Biochemist: A phenylalanine sits between an arginine and a nearby lysine in a helical stretch of our target, bacterial holo-[acyl-carrier-protein] synthase. The binder is a nanobody, numbered sequentially rather than by an antibody scheme.

Target: MVGIDIVDIARISGILERHGERFLGKVFTPREIDYARGRKKSMEQSLAGRFAAKEAFMKASGRRLAFTDIEVLSQAGRPFIMFRGNRYDEVSISHEKSYAVSVVIRKDVKKGDI

Starting nanobody: QVQLVETGGGLVQAGGSLRLSCAASGNIDSIFIMGWFRQAPGKQRELVAAIDIVERGHYADSVKGRFTISRDNTKGSVYLQMNSLKPEDTAVYYCAADDDIYSGEDFKYWGRGTQVTVSS

Structure prediction before any mutation:
């Protein structure tokens, strides 16, 4: 199953201005927040990419999931997702000017994975 | 607490338009999402439109292309522009808000509703 999502980075920036830590805690895990705050370019860009990856993962899963159950991490510059103790490496995130986009592939087997 | 007040309801002929407004007061900084529901006599209340955390609009199939939800960036106000109205759109319309990023159709705060009547 393939999921894709695109996010306007300025919307993430606006939410951070209005809600700050409440927004971060509702969407991101502590590790994701720490990682984003350590980035040099822009924290908002990193957060937008991870938001898009979580949405893409939900779309690839065919159901809504809790945002904090989907953890988007990076290893050697490559994103991956941790969800319920499983690792998913078929994740890509890109940024262009004002937008972040993510594609996620889940190789879900038939009904048995449900 | 958050209190929601709807305005803009009324009587309109089929094919006409109305714009509903919802003003929020109280602890409005706590609100993440807002939406509009409706309930016709003898029917269950149904979601009409909602704005998610990234301000994307989501619509019931019955209103797609005719209704537009929008939000005021500076206030927690939400609006519903209703075009090409049909008699089956006749209902009490409720503004709703929630302090979580996802609530499905189980919002925490509700307005008292405003009547919309579409005549033939």
């Amino acid at each position: 199953m393939v999921g894709i999502d695109i996010v306007d980075i300025a919307r993430i920036s606006g939410i951070l201005e209005r809600h700050g830590e409440r927004f971060l805690g509702k969407v991101f895990t502590p590790r994701e927040i720490d990682y984003a705050r350590g980035r040099k370019k822009s924290m908002e860009q990193s957060l937008a990419g991870r938001f898009a990856a979580k949405e893409a993962f939900m779309k690839a899963s065919g159901r809504r999931l809790a945002f904090t159950d989907i953890e988007v991490l990076s290893q050697a510059g490559r994103p991956f997702i941790m969800f319920r103790g499983n690792r998913y490496d078929e994740v890509s995130i890109s940024h262009e000017k004002s937008y972040a986009v993510s594609v996620v592939i889940r190789k879900d087997v038939k009904k048995g994975d449900i | 607490q958050v209190q929601l007040v709807e305005t803009g309801g009324g009587l309109v002929q089929a094919g006409g338009s109305l714009r509903l407004s919802c003003a929020a007061s109280g602890n409005i900084d706590s609100i993440f999402i807002m939406g509009w529901f409706r309930q016709a006599p003898g029917k269950q209340r149904e979601l009409v439109a909602a704005i998610d955390i990234v301000e994307r609009g989501h619509y019931a199939d019955s209103v797609k292309g005719r209704f537009t939800i929008s939000r005021d960036n500076t206030k927690g106000s939400v609006y519903l522009q209703m075009n090409s109205l049909k008699p089956e759109d006749t209902a009490v319309y409720y503004c709703a808000a929630d302090d979580d990023i996802y609530s499905g159709e189980d919002f925490k705060y509700w307005g008292r509703g405003t009547q919309v009547t579409v005549s033939s």

Structural biologist: All structures and binding outcomes here are computed, not measured.

Biochemist: The binder's E55, in CDR2, forms salt bridges with target R11 and R18. Its I101, in CDR3, rests against target K26, V27 and F67. In what direction, if any, would E55R with I101V move binding?

Structural biologist: Downward, by prediction, and no reliable pose emerges. Arginine may repel the target's arginines and valine may reach less far, but either could be responsible.

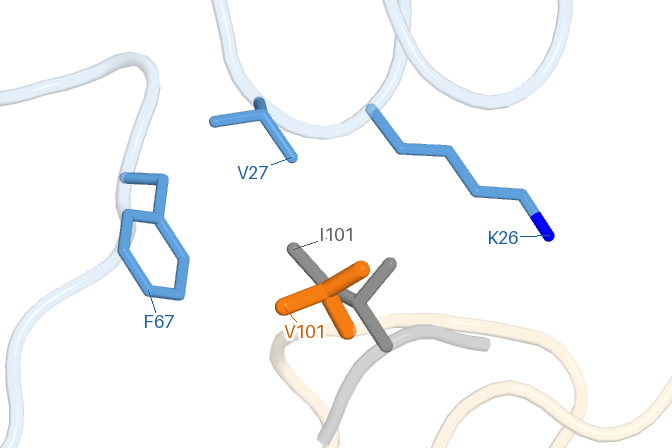
I101V is shown with the old side chain gray, the new one orange, and target K26, V27 and F67 blue. Dashes in these pictures mark polar contacts in a single prediction; some don't hold up in repeat predictions, and the text doesn't count them.

Biochemist: Would E55F alone, replacing that partner of target R11 and R18, bind less well than the starting design?

Structural biologist: Yes, less well, the prediction says. Without a trustworthy pose, the cause stays open.

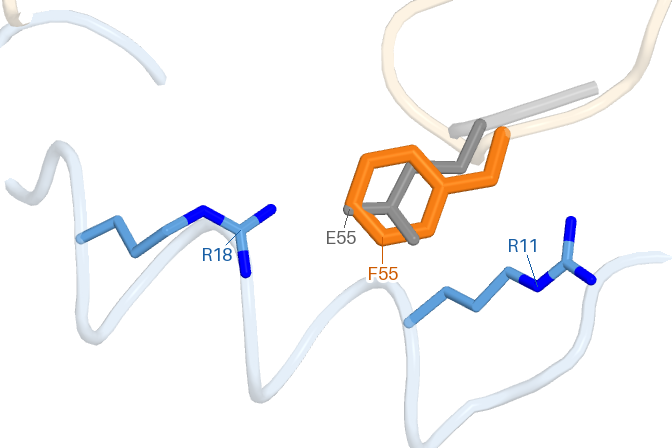
E55F is shown beside target R11 and R18.

Biochemist: R56 in CDR2 pairs with target D5 and hydrogen-bonds to the backbone of target I6. Does R56S weaken binding?

Structural biologist: Yes, it is predicted to. The pose is uncertain, but a short, neutral serine probably cannot replace either interaction.

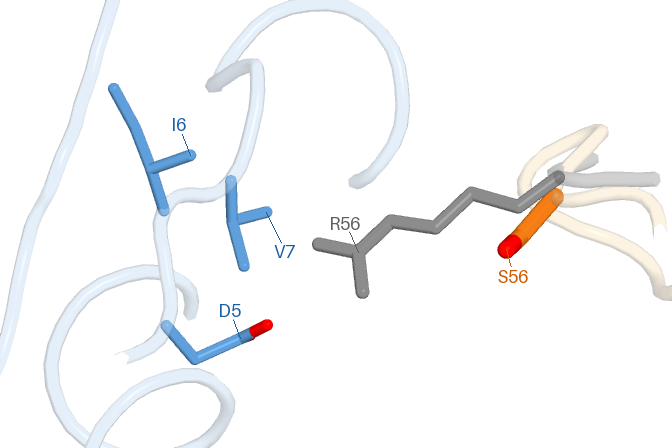
R56S is laid onto the earlier pose near target D5, I6 and V7.

Biochemist: Would I101M, at the binder position facing target K26, V27 and F67, hurt the grip?

Structural biologist: No, predicted binding improves greatly, making this the current lead. Methionine keeps those neighbours and adds target F23, suggesting that a longer, flexible chain fits this hydrophobic patch better. Among other adjustments, binder D29 gains a salt bridge to target R18.

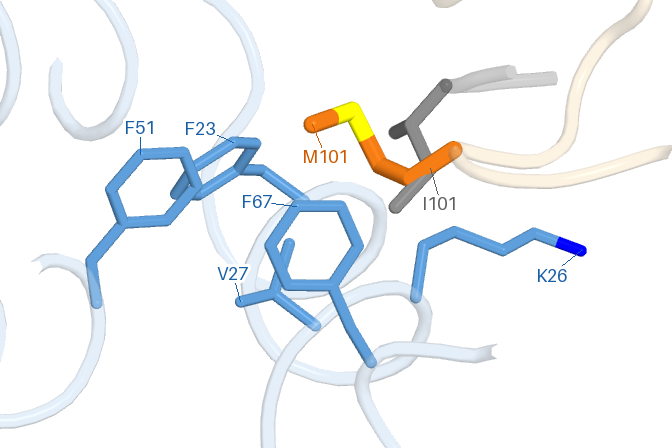
I101M is shown among target F23, K26, V27, F51 and F67.

Biochemist: In this lead, binder E55 only grazes target R11. Can you tell me whether E55F damages the interface here?

Structural biologist: Yes, modelled binding suffers badly. The ring lies against R11, while binder I53 and V54 lose target F23. That rearrangement may matter more than the glutamate's own faint contact.

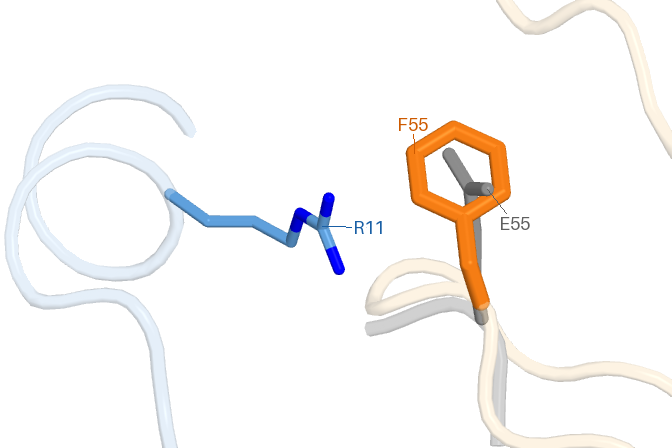
E55F is shown beside target R11.

Biochemist: In CDR3, D100 brushes target K26, and Y102 lies along target loop residues R64, L65 and A66. Where does D100R with Y102W land relative to the current lead?

Structural biologist: Below it, as computed. Arginine contacts target R64 and L65, but tryptophan finds no steady partner. The pose shifts and CDR1 loses target R18 and H19, plausibly outweighing the gains.

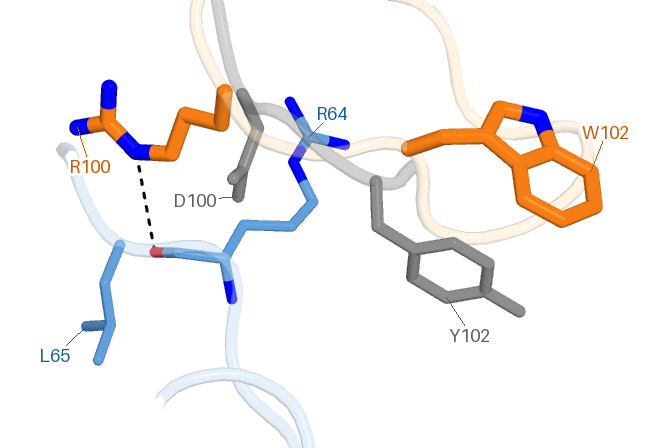
Y102W and D100R are shown near target R64 and L65, with the old binder laid onto the new pose.

Biochemist: S30 in CDR1 has a backbone hydrogen bond to target R22. Which way would S30Q move binding?

Structural biologist: Neither way; predicted binding stays put, and the lead keeps serine. Glutamine only skims R22, so that bond seems dispensable.

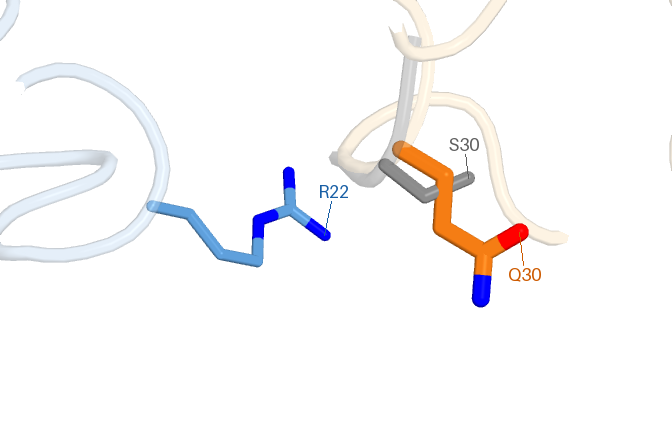
S30Q is shown beside target R22.

Biochemist: I33 in CDR1 has no steady target contact. Would the I33L variant bind less well than the current lead?

Structural biologist: No, it is expected to bind better and becomes the lead. Leucine makes no lasting contact either, but binder D99 gains a backbone hydrogen bond to target R22. The effect may be indirect, through loop positioning.

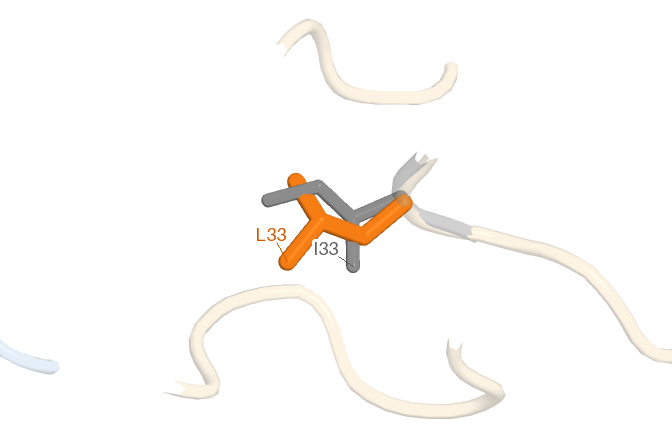
I33L is shown with no target residue close enough to draw.

Biochemist: In CDR2, V54 has a backbone hydrogen bond to target R11 and nestles against I12, I15, F23 and F51. Binder H58 touches target R64. Does V54L with H58D weaken binding?

Structural biologist: Yes, in the prediction it does. Leucine keeps the hydrophobic neighbours and touches R11 without the hydrogen bond, while aspartate still meets R64. These contacts don't clearly explain the decline.

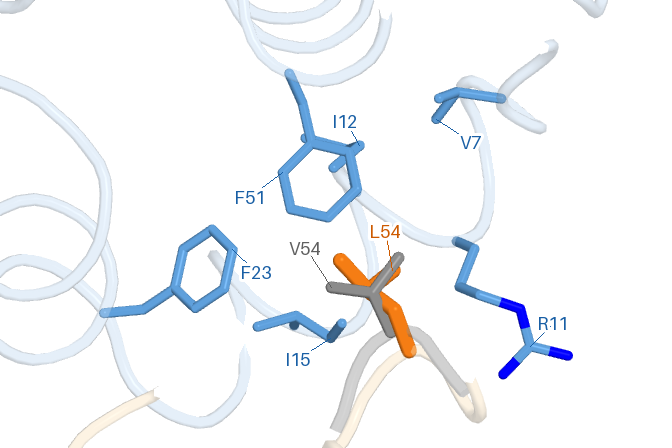
V54L is shown among target V7, R11, I12, I15, F23 and F51.

Biochemist: In CDR1, S30 bonds to target R22, and F32 sits against target H19, R22, F23 and K26. Would S30D with F32W hurt the grip?

Structural biologist: Yes, computed binding weakens, although aspartate forms a salt bridge with R22 and tryptophan keeps the old ring's neighbours. Binder I53 and M101 both lose target F23, so the larger ring may crowd them.

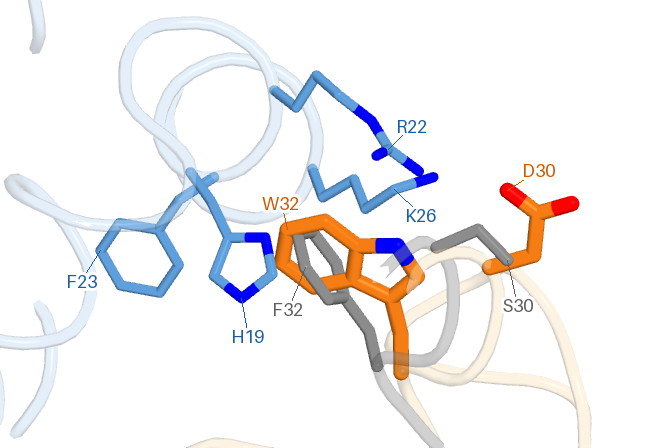
F32W and S30D are shown with target H19, R22, F23 and K26.

Biochemist: F32L replaces that same ring, and E55L replaces the binder glutamate resting on target R11. Do they together damage the interface?

Structural biologist: Yes, predicted binding suffers severely. Binder L55 still touches R11, but L32 retains only target K26, and backbone hydrogen bonds to target R22 disappear. Losing the broad aromatic face is a plausible cause, though it isn't isolated.

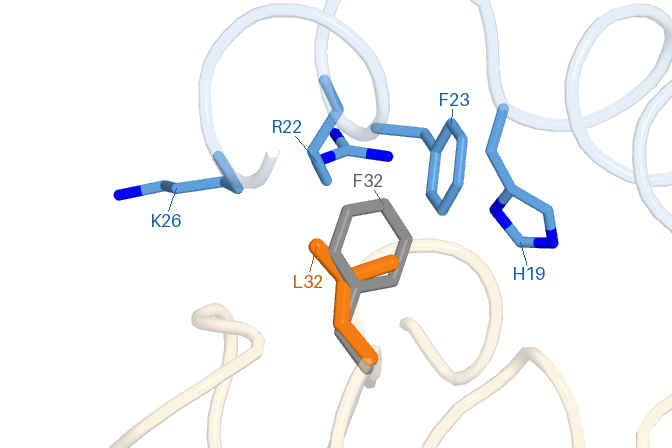
F32L is shown with target H19, R22, F23 and K26.

Biochemist: D99 in CDR3 has a backbone hydrogen bond to target R22. Where does D99L land relative to the current lead?

Structural biologist: Far below it in predicted binding. Leucine has no stable target contact, the pose moves, and CDR1 gives up contacts with target R18, H19 and R22. Aspartate may help hold the loops in place.

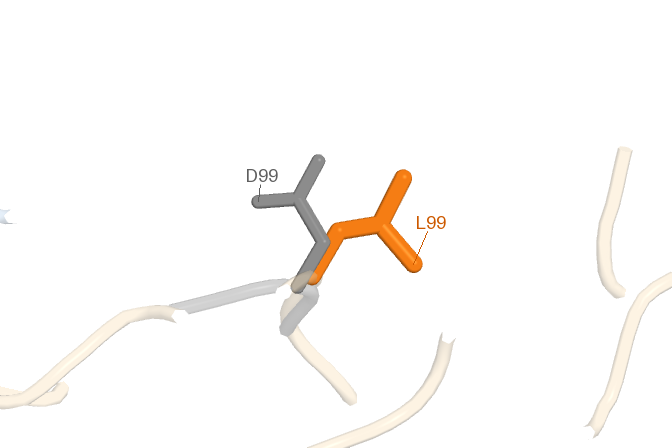
D99L is shown with the old binder laid onto the new pose and no target residue close enough to draw.

Biochemist: Binder F32 spans target H19, R22, F23 and K26, while I53 in CDR2 meets target I15, H19 and F23. In what direction would F32Y with I53R move binding?

Structural biologist: Sharply downward, by prediction, with no dependable pose. Burying a charge or an extra hydroxyl near target F23 could be costly.

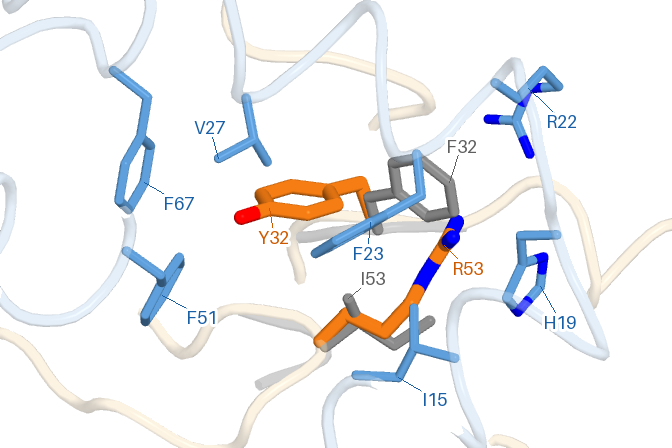
F32Y and I53R are laid onto the earlier pose among target residues including I15, H19, R22 and F23.

Biochemist: I53P changes that same isoleucine, and D100E lengthens the binder aspartate lying against target K26. Would this variant bind less well than the current lead?

Structural biologist: Yes, far less well, as modelled, and its placement is unresolved. Proline may distort CDR2, although the glutamate could contribute too.

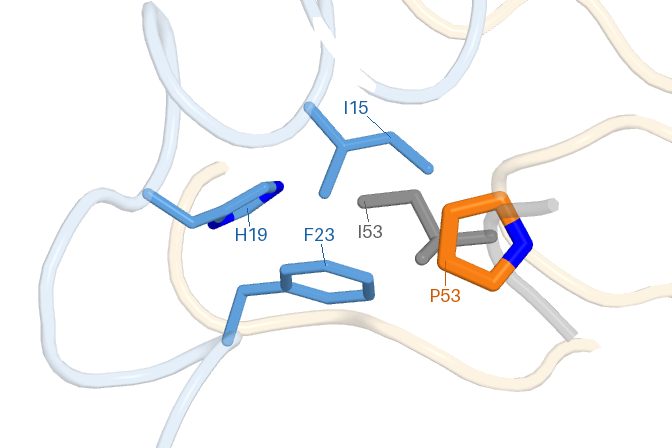
I53P is shown with target I15, H19 and F23.

Biochemist: D52 in CDR2 sits near the target's own E55, a like charge. Binder V54 contacts target R11, I12, I15, F23 and F51. Does D52N with V54M weaken binding?

Structural biologist: No, it strengthens predicted binding, and both substitutions join the lead. Asparagine lightly touches target E55, R64 and F67. Methionine keeps valine's neighbours, though not the backbone bond to R11. Less repulsion, a more adaptable fit, or both could explain the gain.

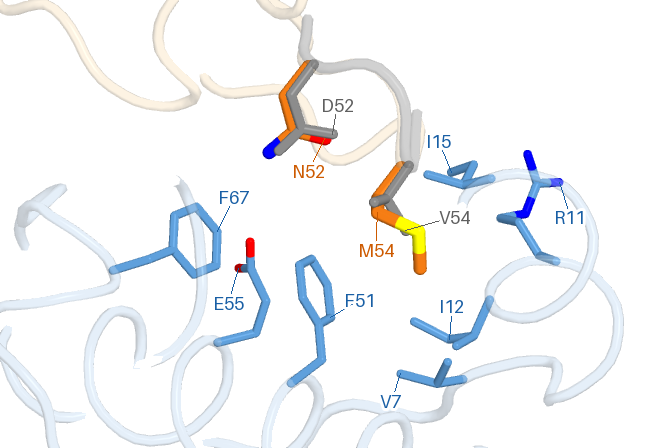
V54M and D52N are shown among target residues including R11, I15, F51, E55 and F67.

Biochemist: Binder E55 now forms a salt bridge with target R11, while G57 in CDR2 has no consistent target contact. Would E55F with G57A hurt the grip?

Structural biologist: No, binding is expected to hold steady, and the lead is unchanged. Phenylalanine leans on R11, and alanine finds no partner. The contacts don't explain why E55F is tolerated here; G57A or the altered background may compensate.

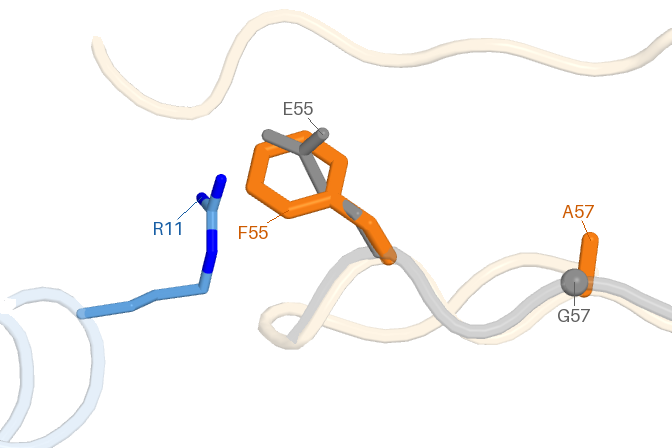
E55F and G57A are shown near target R11.

Biochemist: Which design comes out best overall?

Structural biologist: The one carrying I33L, D52N, V54M and I101M. It is predicted to bind far better than the start, with a confidently modelled interface.

Final nanobody: QVQLVETGGGLVQAGGSLRLSCAASGNIDSIFLMGWFRQAPGKQRELVAAINIMERGHYADSVKGRFTISRDNTKGSVYLQMNSLKPEDTAVYYCAADDDMYSGEDFKYWGRGTQVTVSS

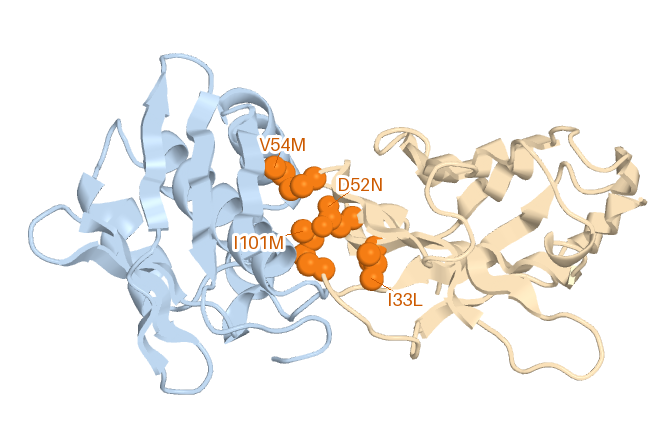
The final complex shows the target in pale blue, the binder in pale orange, and side chains differing from the start as orange spheres.

Biochemist: What does this target want from a binder?

Structural biologist: The predictions favor a hydrophobic cluster around target F23: phenylalanine at binder position 32, isoleucine at 53, and flexible methionines at 101 and probably 54. Around it, they favor complementary charges, with binder R56 facing target D5 and binder D29 facing target R18, while binder Y102 covers the target loop. Away from the main contacts, they prefer binder L33, D99 and perhaps a neutral residue at 52. Glutamate is the safer choice at binder position 55, though that depends on context.

They disfavor serine at binder position 56 and leucine at 99. Resizing F32, putting arginine or proline at 53, and reworking D100 and Y102 also look unfavorable, though that evidence comes only from paired substitutions.